Client: My target is an arsenate reductase family protein: MGGGRSPAHRLPDLVRGTAAHHRGRPRRRGSGRMTTEIWHNPRCSKSRAAKAALDEAGVSYTERRYLDDPPTAEELDEVLTRIGADPWDVARLNEPIAKELDLKNLERDRARWIEVMVANPVLIQRPIVLTGDGKAVVARDPESVRRALDSA

The starting design is an 86-residue minibinder: SLATLFRDFDAFLADADDPNVVFNETEERKEAAMIRKFLKEHPEVKSLSPEEKFERYLAFAKKNAPNDPYVQFLDALYQIIKELRQ

Predicted starting complex, target first:
């Protein structure tokens, strides 16, 4: 067993509609693909390690401080689609706010969970690496960090 | 890079040591608590380089909480970054 696997990494293939289902056509976001981007929390050791790995590999990336600059619902929906995950698979359910909101018992409705998570960005699992190939990964263990580097 | 890892850890260590810094996330509080225990038991490390601080902290954490998932992840990710150097 590779150490450090989490359930959040296992679901990219379950809910895949085509990209056209959720986002329409790439052209509405401009003419090119995104630069590699990390949704970073500097107080999270896994986030620090993923950032350090990007640097060591020579990846050009931008940093999104999503706790200070939260995503819109549209942005989070796009990121979840790039991961191939449902919102409840990347929600940090052990946080006090998740317990306060009784999130584990909330009906699994994508739009509703996204609304809660963008309103409470501490609920968003991190780091997320958005790679230039249009994919994304929650880079919280050795194997997911390597996948992020391979797709960068 | 290893330099990035050591520098960013050193900044987090300084935050954990600062009584005015509030940690709102569960994993942050847990890591900060381990760092505070480390600094209480080994105050001399504050004057060391970021690399020496990180390596001493990792050794401390592995000795004191070898089965803690955060300690295991930290060690594994450190190995990945070292491998990338090769």
């Amino acid at each position: 067993m590779g150490g450090g696997r989490s359930p959040a990494h296992r679901l990219p293939d379950l809910v895949r509609g085509t990209a056209a289902h959720h986002r329409g056509r790439p052209r509405r976001r401009g003419s090119g693909r995104m630069t590699t981007e990390i949704w970073h929390n500097p107080r999270c050791s896994k986030s620090r390690a993923a950032k350090a790995a990007l640097d060591e590999a020579g990846v050009s990336y931008t940093e999104r401080r999503y706790l200070d600059d939260p995503p819109t619902a549209e942005e989070l929906d796009e990121v979840l689609t790039r991961i191939g995950a449902d919102p409840w698979d990347v929600a940090r359910l052990n946080e006090p706010i998740a317990k306060e909101l009784d999130l584990k018992n909330l009906e699994r409705d994508r739009a509703r969970w996204i609304e809660v998570m963008v309103a409470n960005p501490v609920l968003i699992q991190r780091p997320i690496v958005l790679t230039g190939d249009g994919k994304a990964v929650v880079a919280r263990d050795p194997e997911s960090v390597r996948r992020a580097l391979d797709s960068a | 890079s290893l330099a990035t890892l050591f520098r960013d850890f050193d900044a987090f260590l300084a935050d954990a040591d600062d009584p005015n810094v509030v940690f709102n996330e569960t994993e942050e509080r847990k890591e900060a608590a381990m760092i505070r225990k480390f600094l209480k038991e080994h105050p001399e490390v504050k004057s060391l380089s970021p690399e020496e601080k990180f390596e001493r902290y990792l050794a401390f954490a592995k000795k004191n909480a070898p089965n803690d998932p955060y300690v295991q992840f930290l060690d594994a990710l450190y190995q990945i970054i070292k491998e990338l150097r090769q």

Where does it sit?

Consultant: Its first and fifth helices lie against the target helix containing A49, A52 and A53, and the fifth also reaches target P142, V145 and L149. Its second helix and the preceding loop bring acidic side chains to target R43, R92, R126 and R140. All structures and binding effects here are computed, and would take experiments to confirm.

Client: What does F to S at position 23 do?

Consultant: It is disfavored by the calculation. The binder's loop residue F23 rests against target R43, whereas the serine mutant cannot be placed reliably. The ring may support the loop, but that is an inference.

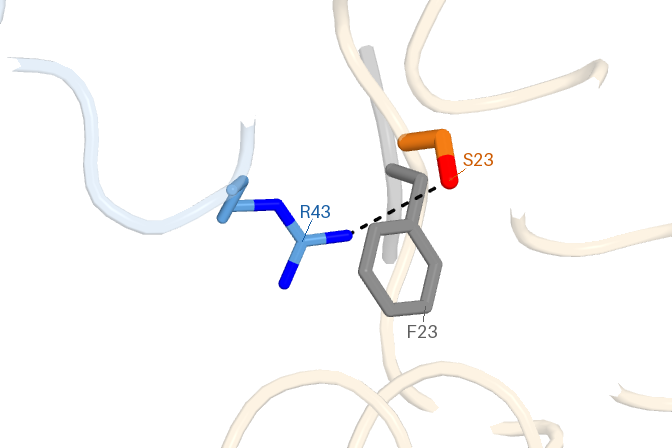
F to S at position 23 near target R43, with the old side chain gray, the new one orange and target residues blue. Throughout, dashed lines are the polar contacts of just the one model drawn; only those that persist from model to model count as bonds in the text.

Client: And E to M at position 31?

Consultant: The calculation strongly disfavors it. E31, in the binder's second helix, forms a salt bridge with target R48. With methionine, the model finds no trustworthy arrangement, so there are no new contacts to explain the penalty. The starting design stays.

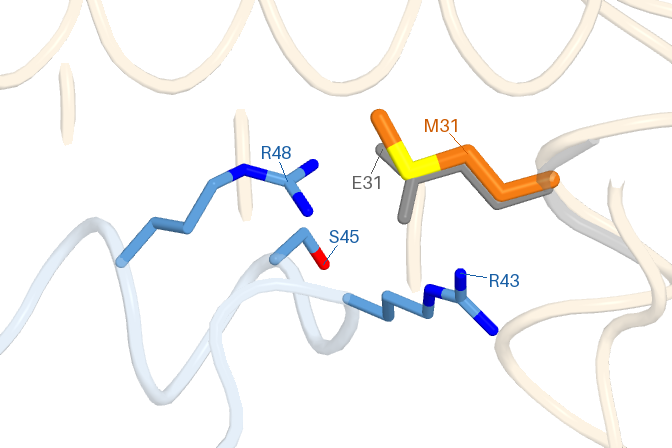
E to M at position 31, overlaid on the earlier design's pose, with target R43, S45 and R48.

Client: What about Y to D at position 70?

Consultant: This mutant is strongly favored and becomes the best design so far. The tyrosine, in the fifth helix, has no lasting contact with the target, while aspartate forms a salt bridge with target K46. Giving that positive charge a partner probably explains the gain.

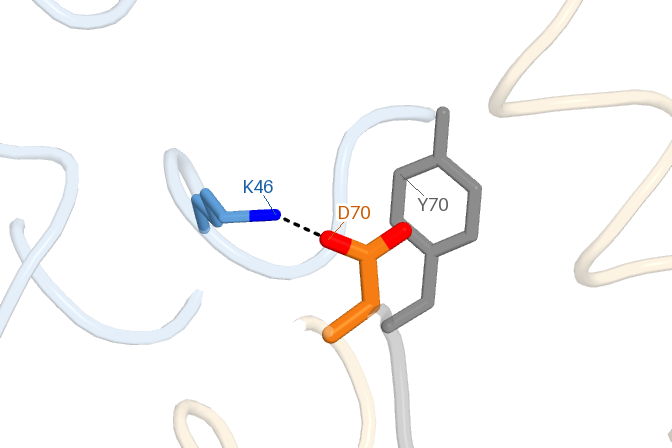
Y to D at position 70, with target K46.

Client: Building on that, how does E to I at position 25 fare?

Consultant: The calculation is indifferent, so E25 stays. This loop glutamate hydrogen-bonds to target N41, pairs with R92 and R126, and touches V122. Isoleucine keeps only the V122 contact. Binder E27 picks up target R92, which may partly compensate.

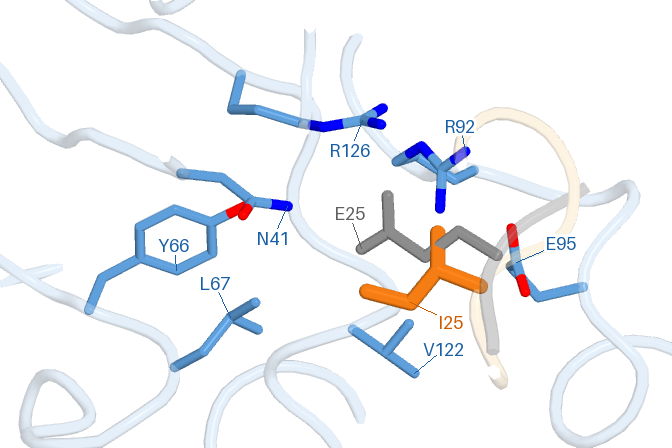
E to I at position 25, with target N41, R92, V122 and R126.

Client: Suppose we combine E to P at position 27 with R to P at position 85?

Consultant: That pair is disfavored. Binder E27 loses its salt bridges to target R126 and R140, and binder R85 loses its bridge to target E56. Both prolines only graze the target. Proline can also disturb helices, where both sit, but neither mutation can be blamed alone.

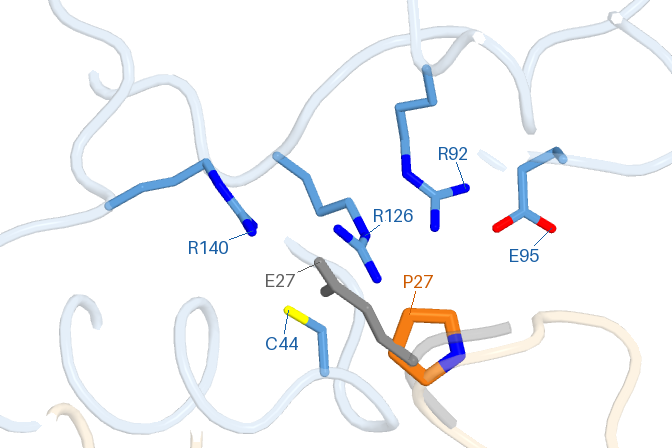
E to P at position 27, with target R92, E95, R126 and R140.

Client: What happens with F to Q at position 12?

Consultant: It is neither favored nor disfavored, and F12 is retained. In the first helix, the ring lies against target R43 and R48; glutamine instead hydrogen-bonds to R48. A polar contact seems able to stand in for the packing here.

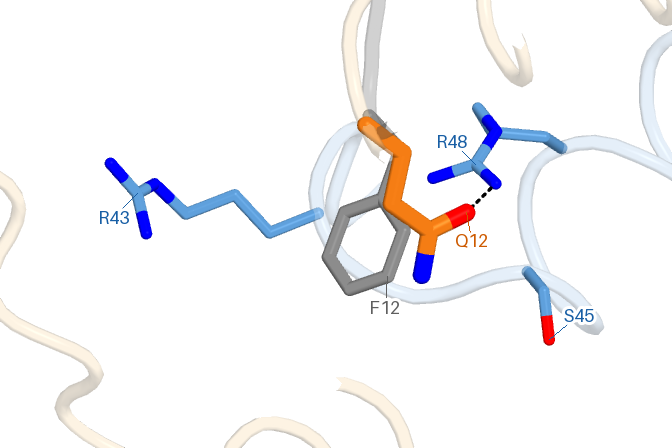
F to Q at position 12, with target R43, S45 and R48.

Client: How about T to F at position 26 with L to F at position 84?

Consultant: Together they are strongly disfavored by the calculation. Binder T26, opening the second helix, has a backbone hydrogen bond to target E95 that phenylalanine loses, and binder E25 now sits near that like charge. In the fifth helix, F84 keeps target E56 and L149 but trades A53 for A57. Either ring may be too bulky.

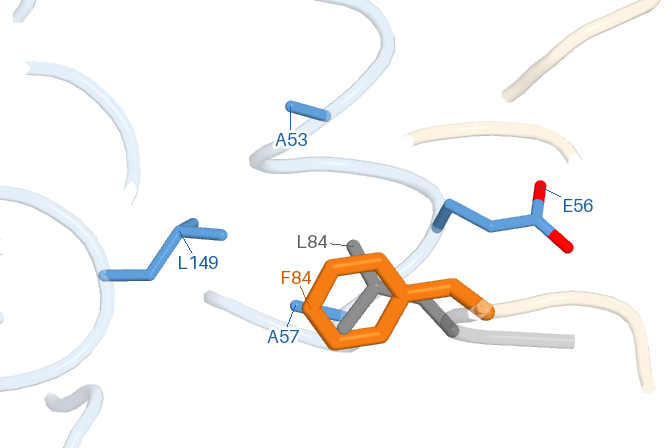
L to F at position 84, with target A53, E56, A57 and L149.

Client: And T to K at position 26 with E to D at position 28?

Consultant: The calculation disfavors this mutant. Lysine preserves the backbone bond to target E95. Aspartate, in the second helix, still touches target R43 and gains a salt bridge to R126, but lacks glutamate's hydrogen bond to N41. Reach may matter at position 28, although the lysine could also contribute.

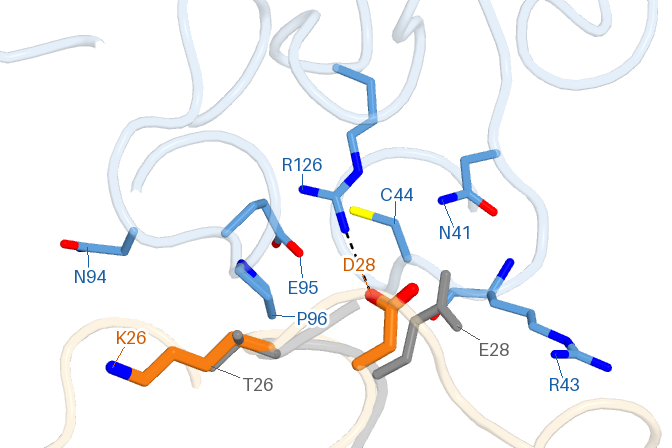
T to K at position 26 and E to D at position 28, with target N41, R43, E95 and R126.

Client: What of I to L at position 80 with R to K at position 85?

Consultant: This pair is favored, and both join the best design so far. In the fifth helix, leucine keeps isoleucine's contacts with target P142 and R146 and adds V145. Lysine stays against target E56 without arginine's salt bridge. A closer hydrophobic fit at position 80 is a plausible reason, though this mutant doesn't isolate it.

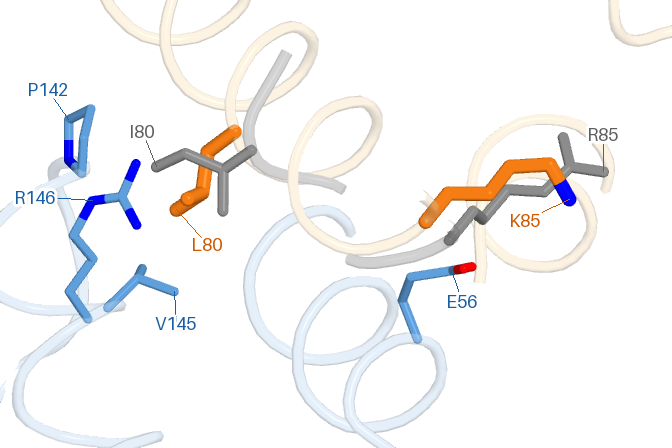
I to L at position 80 and R to K at position 85, with target E56, P142, V145 and R146.

Client: How do S to A at position 1 and K to Q at position 85 do together?

Consultant: They are disfavored. The binder's first residue gives up its backbone hydrogen bond with target A52 to lie against D55 and E56, and binder L2 loses its backbone bond to target E56. Glutamine touches E56 as lysine does. The shifted chain end or the lost positive charge could be responsible.

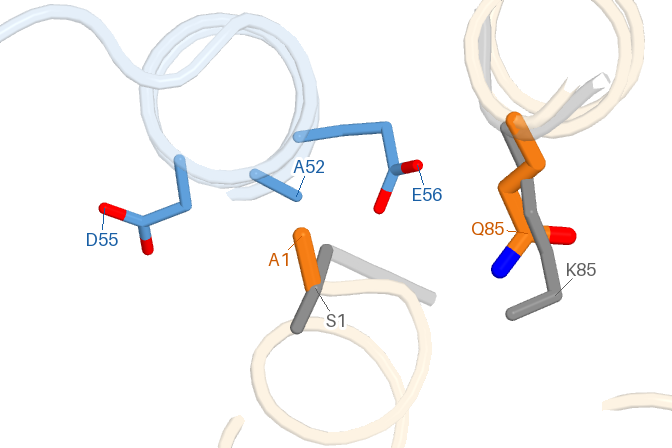
S to A at position 1 and K to Q at position 85, with target A52, D55 and E56.

Client: What about D to L at position 15 with E to D at position 25?

Consultant: The calculation favors the combination, and both carry forward. In the first helix, leucine replaces a salt bridge to target R43 with packing, which arginine's long side chain allows. The shorter D25 keeps its bridges to target R92 and R126, though it loses N41 and lies near the negative E95. Nearby, binder N24 gains target L67 and binder E27 gains target K46, so the region may settle better overall. Neither mutation earns the credit alone.

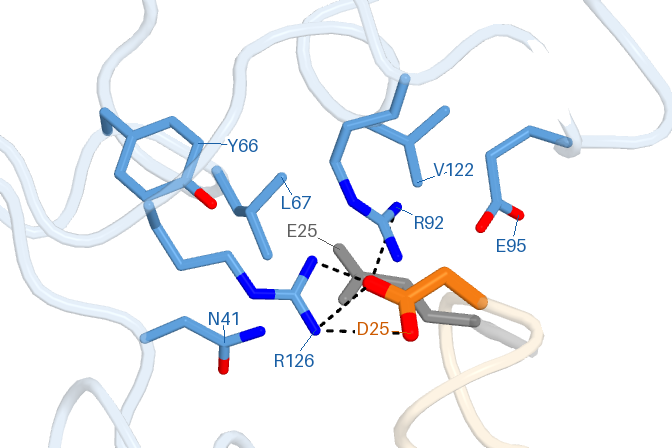
E to D at position 25, with target N41, L67, R92, E95 and R126.

Client: And N to E at position 24 with D to S at position 25?

Consultant: That mutant is disfavored by the calculation. Glutamate loses asparagine's contact with target L67 and only brushes E95 and P96. Serine hydrogen-bonds to target E95 in place of the bridges to R92 and R126. Binder L15 and V22 also let go of target R43, suggesting a wider shift around the loop.

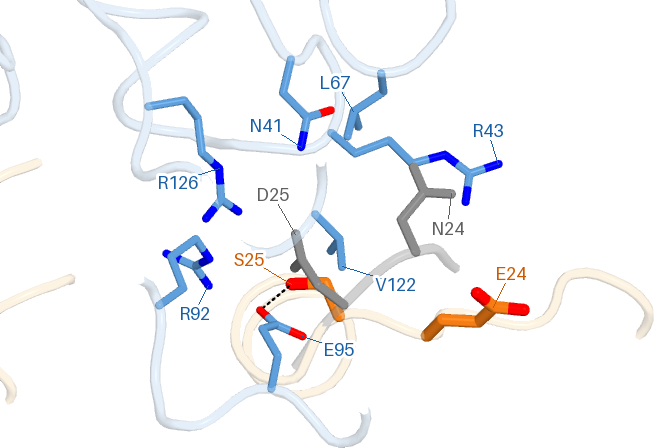
N to E at position 24 and D to S at position 25, with target R43, L67, R92, E95 and R126.

Client: What does K to R at position 85 do alone?

Consultant: It comes out about even, so K85 stays. Both side chains lie against target E56. This suggests that leucine at position 80 drives the gain of that earlier pair.

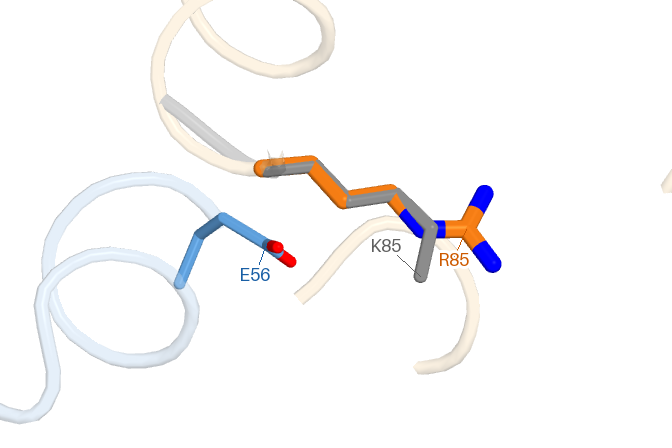
K to R at position 85, with target E56 and the old binder overlaid on the new pose.

Client: How about F to Y at position 12 with N to G at position 24?

Consultant: The calculation disfavors them. Tyrosine touches target R43 and R48 just as phenylalanine does, while glycine loses target L67. Binder L15 also leaves target R43, and binder D25 leaves target V122. Glycine may loosen the loop, but an effect of tyrosine's hydroxyl cannot be excluded.

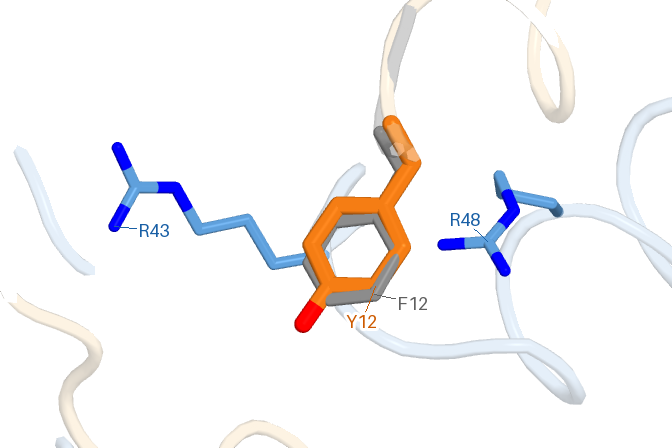
F to Y at position 12, with target R43 and R48.

Client: And E to S at position 28 with I to M at position 81?

Consultant: This combination is strongly disfavored. Serine still touches target R43 and bonds to its backbone, but loses the salt bridge to it and the hydrogen bond to N41. In the fifth helix, I81 covers target A49, A53 and E56, whereas methionine meets A52 instead. Both changes could be costly.

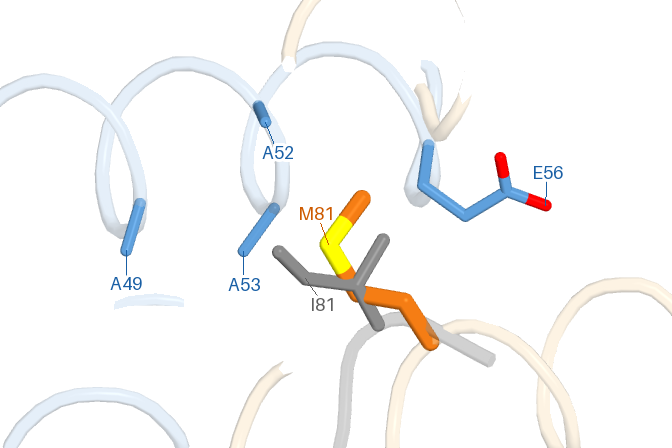
I to M at position 81, with target A49, A52, A53 and E56.

Client: What happens with E to A at position 31?

Consultant: The calculation shows no preference, and E31 is kept. Alanine drops the salt bridge to target R48 and makes no persistent contact of its own. The bridge therefore looks dispensable in this design, and the earlier penalty may reflect methionine itself or the different background.

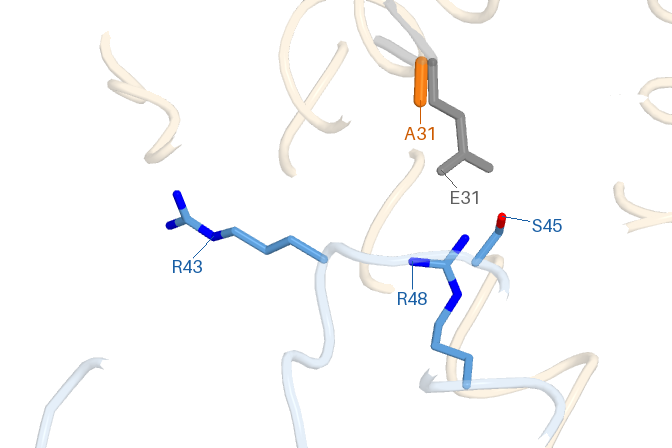
E to A at position 31, with target R43, S45 and R48.

Client: And E to M at position 28?

Consultant: It is strongly disfavored by the calculation. Methionine still lies against target R43, but supplies neither the salt bridge nor the hydrogen bond to target N41. Binder V22, N24 and D25 lose contacts too. This single mutation suggests that E28's carboxylate helps anchor the neighboring loop.

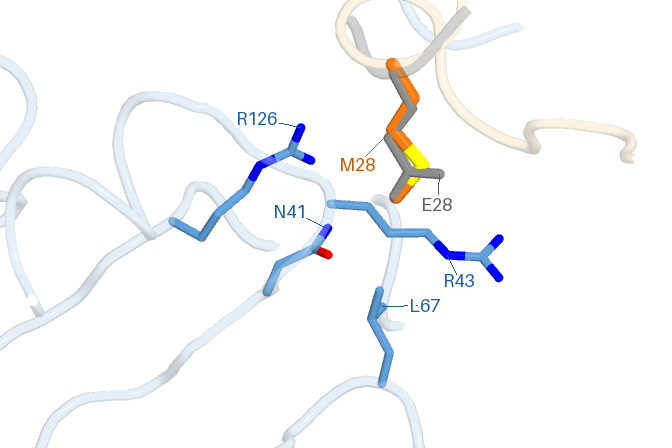
E to M at position 28, with target N41, R43, L67 and R126.

Client: How does F to A at position 73 fare?

Consultant: Alanine is favored, giving a new best design so far. The ring, in the fifth helix, lies against target D141, while alanine touches target K46. A small side chain may fit more easily among these charged residues, though the contacts alone don't establish why.

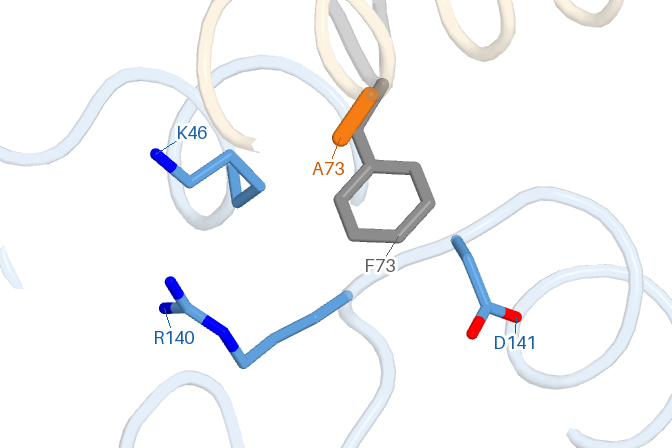
F to A at position 73, with target K46, R140 and D141.

Client: On that background, what about K to R at position 85?

Consultant: It is again neutral in the calculation. Either residue rests against target E56, and lysine stays.

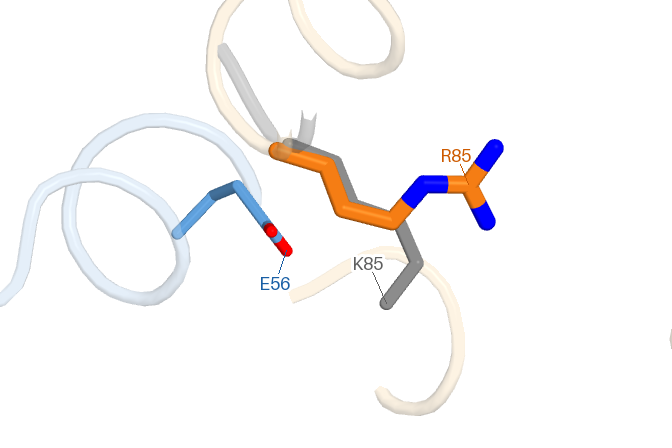
K to R at position 85, with target E56.

Client: Which design ranks highest overall?

Consultant: The one carrying L15, D25, D70, A73, L80 and K85: SLATLFRDFDAFLALADDPNVVFNDTEERKEAAMIRKFLKEHPEVKSLSPEEKFERYLAFAKKNAPNDPDVQALDALYQLIKELKQ

The calculation strongly favors it over the start, and its interface is predicted with confidence.

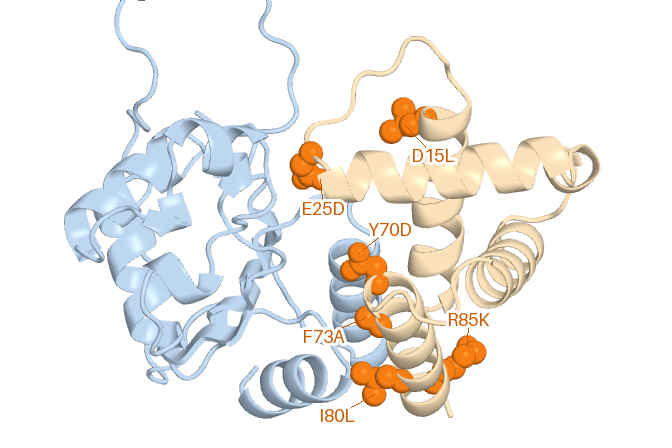
The final complex, with the target pale blue, the binder pale orange and side chains that differ from the start as orange spheres.

Client: So what does this target want from a binder?

Consultant: The predictions favor acidic side chains facing its basic patch. The clearest cases are binder D70, which pairs with target K46 and R140, and binder E28, which reaches target N41 and R43. Binder D25 and E27 extend that network to target R92 and R126, although position 25 also tolerates isoleucine.

Along the fifth helix, they favor a small residue at position 73 and aliphatic packing, with binder L80 against target P142 and V145, and binder I81 and L84 around target A53. Other binder positions allow some choice: phenylalanine or glutamine at 12, glutamate or alanine at 31, and lysine or arginine at 85.

The predictions argue against serine at binder position 23 and methionine at 28 or 31. On the less certain evidence of paired mutations, they also discourage prolines at 27 and 85, aromatic rings at 26 and 84, a shorter side chain at 28, and replacing N24 or I81.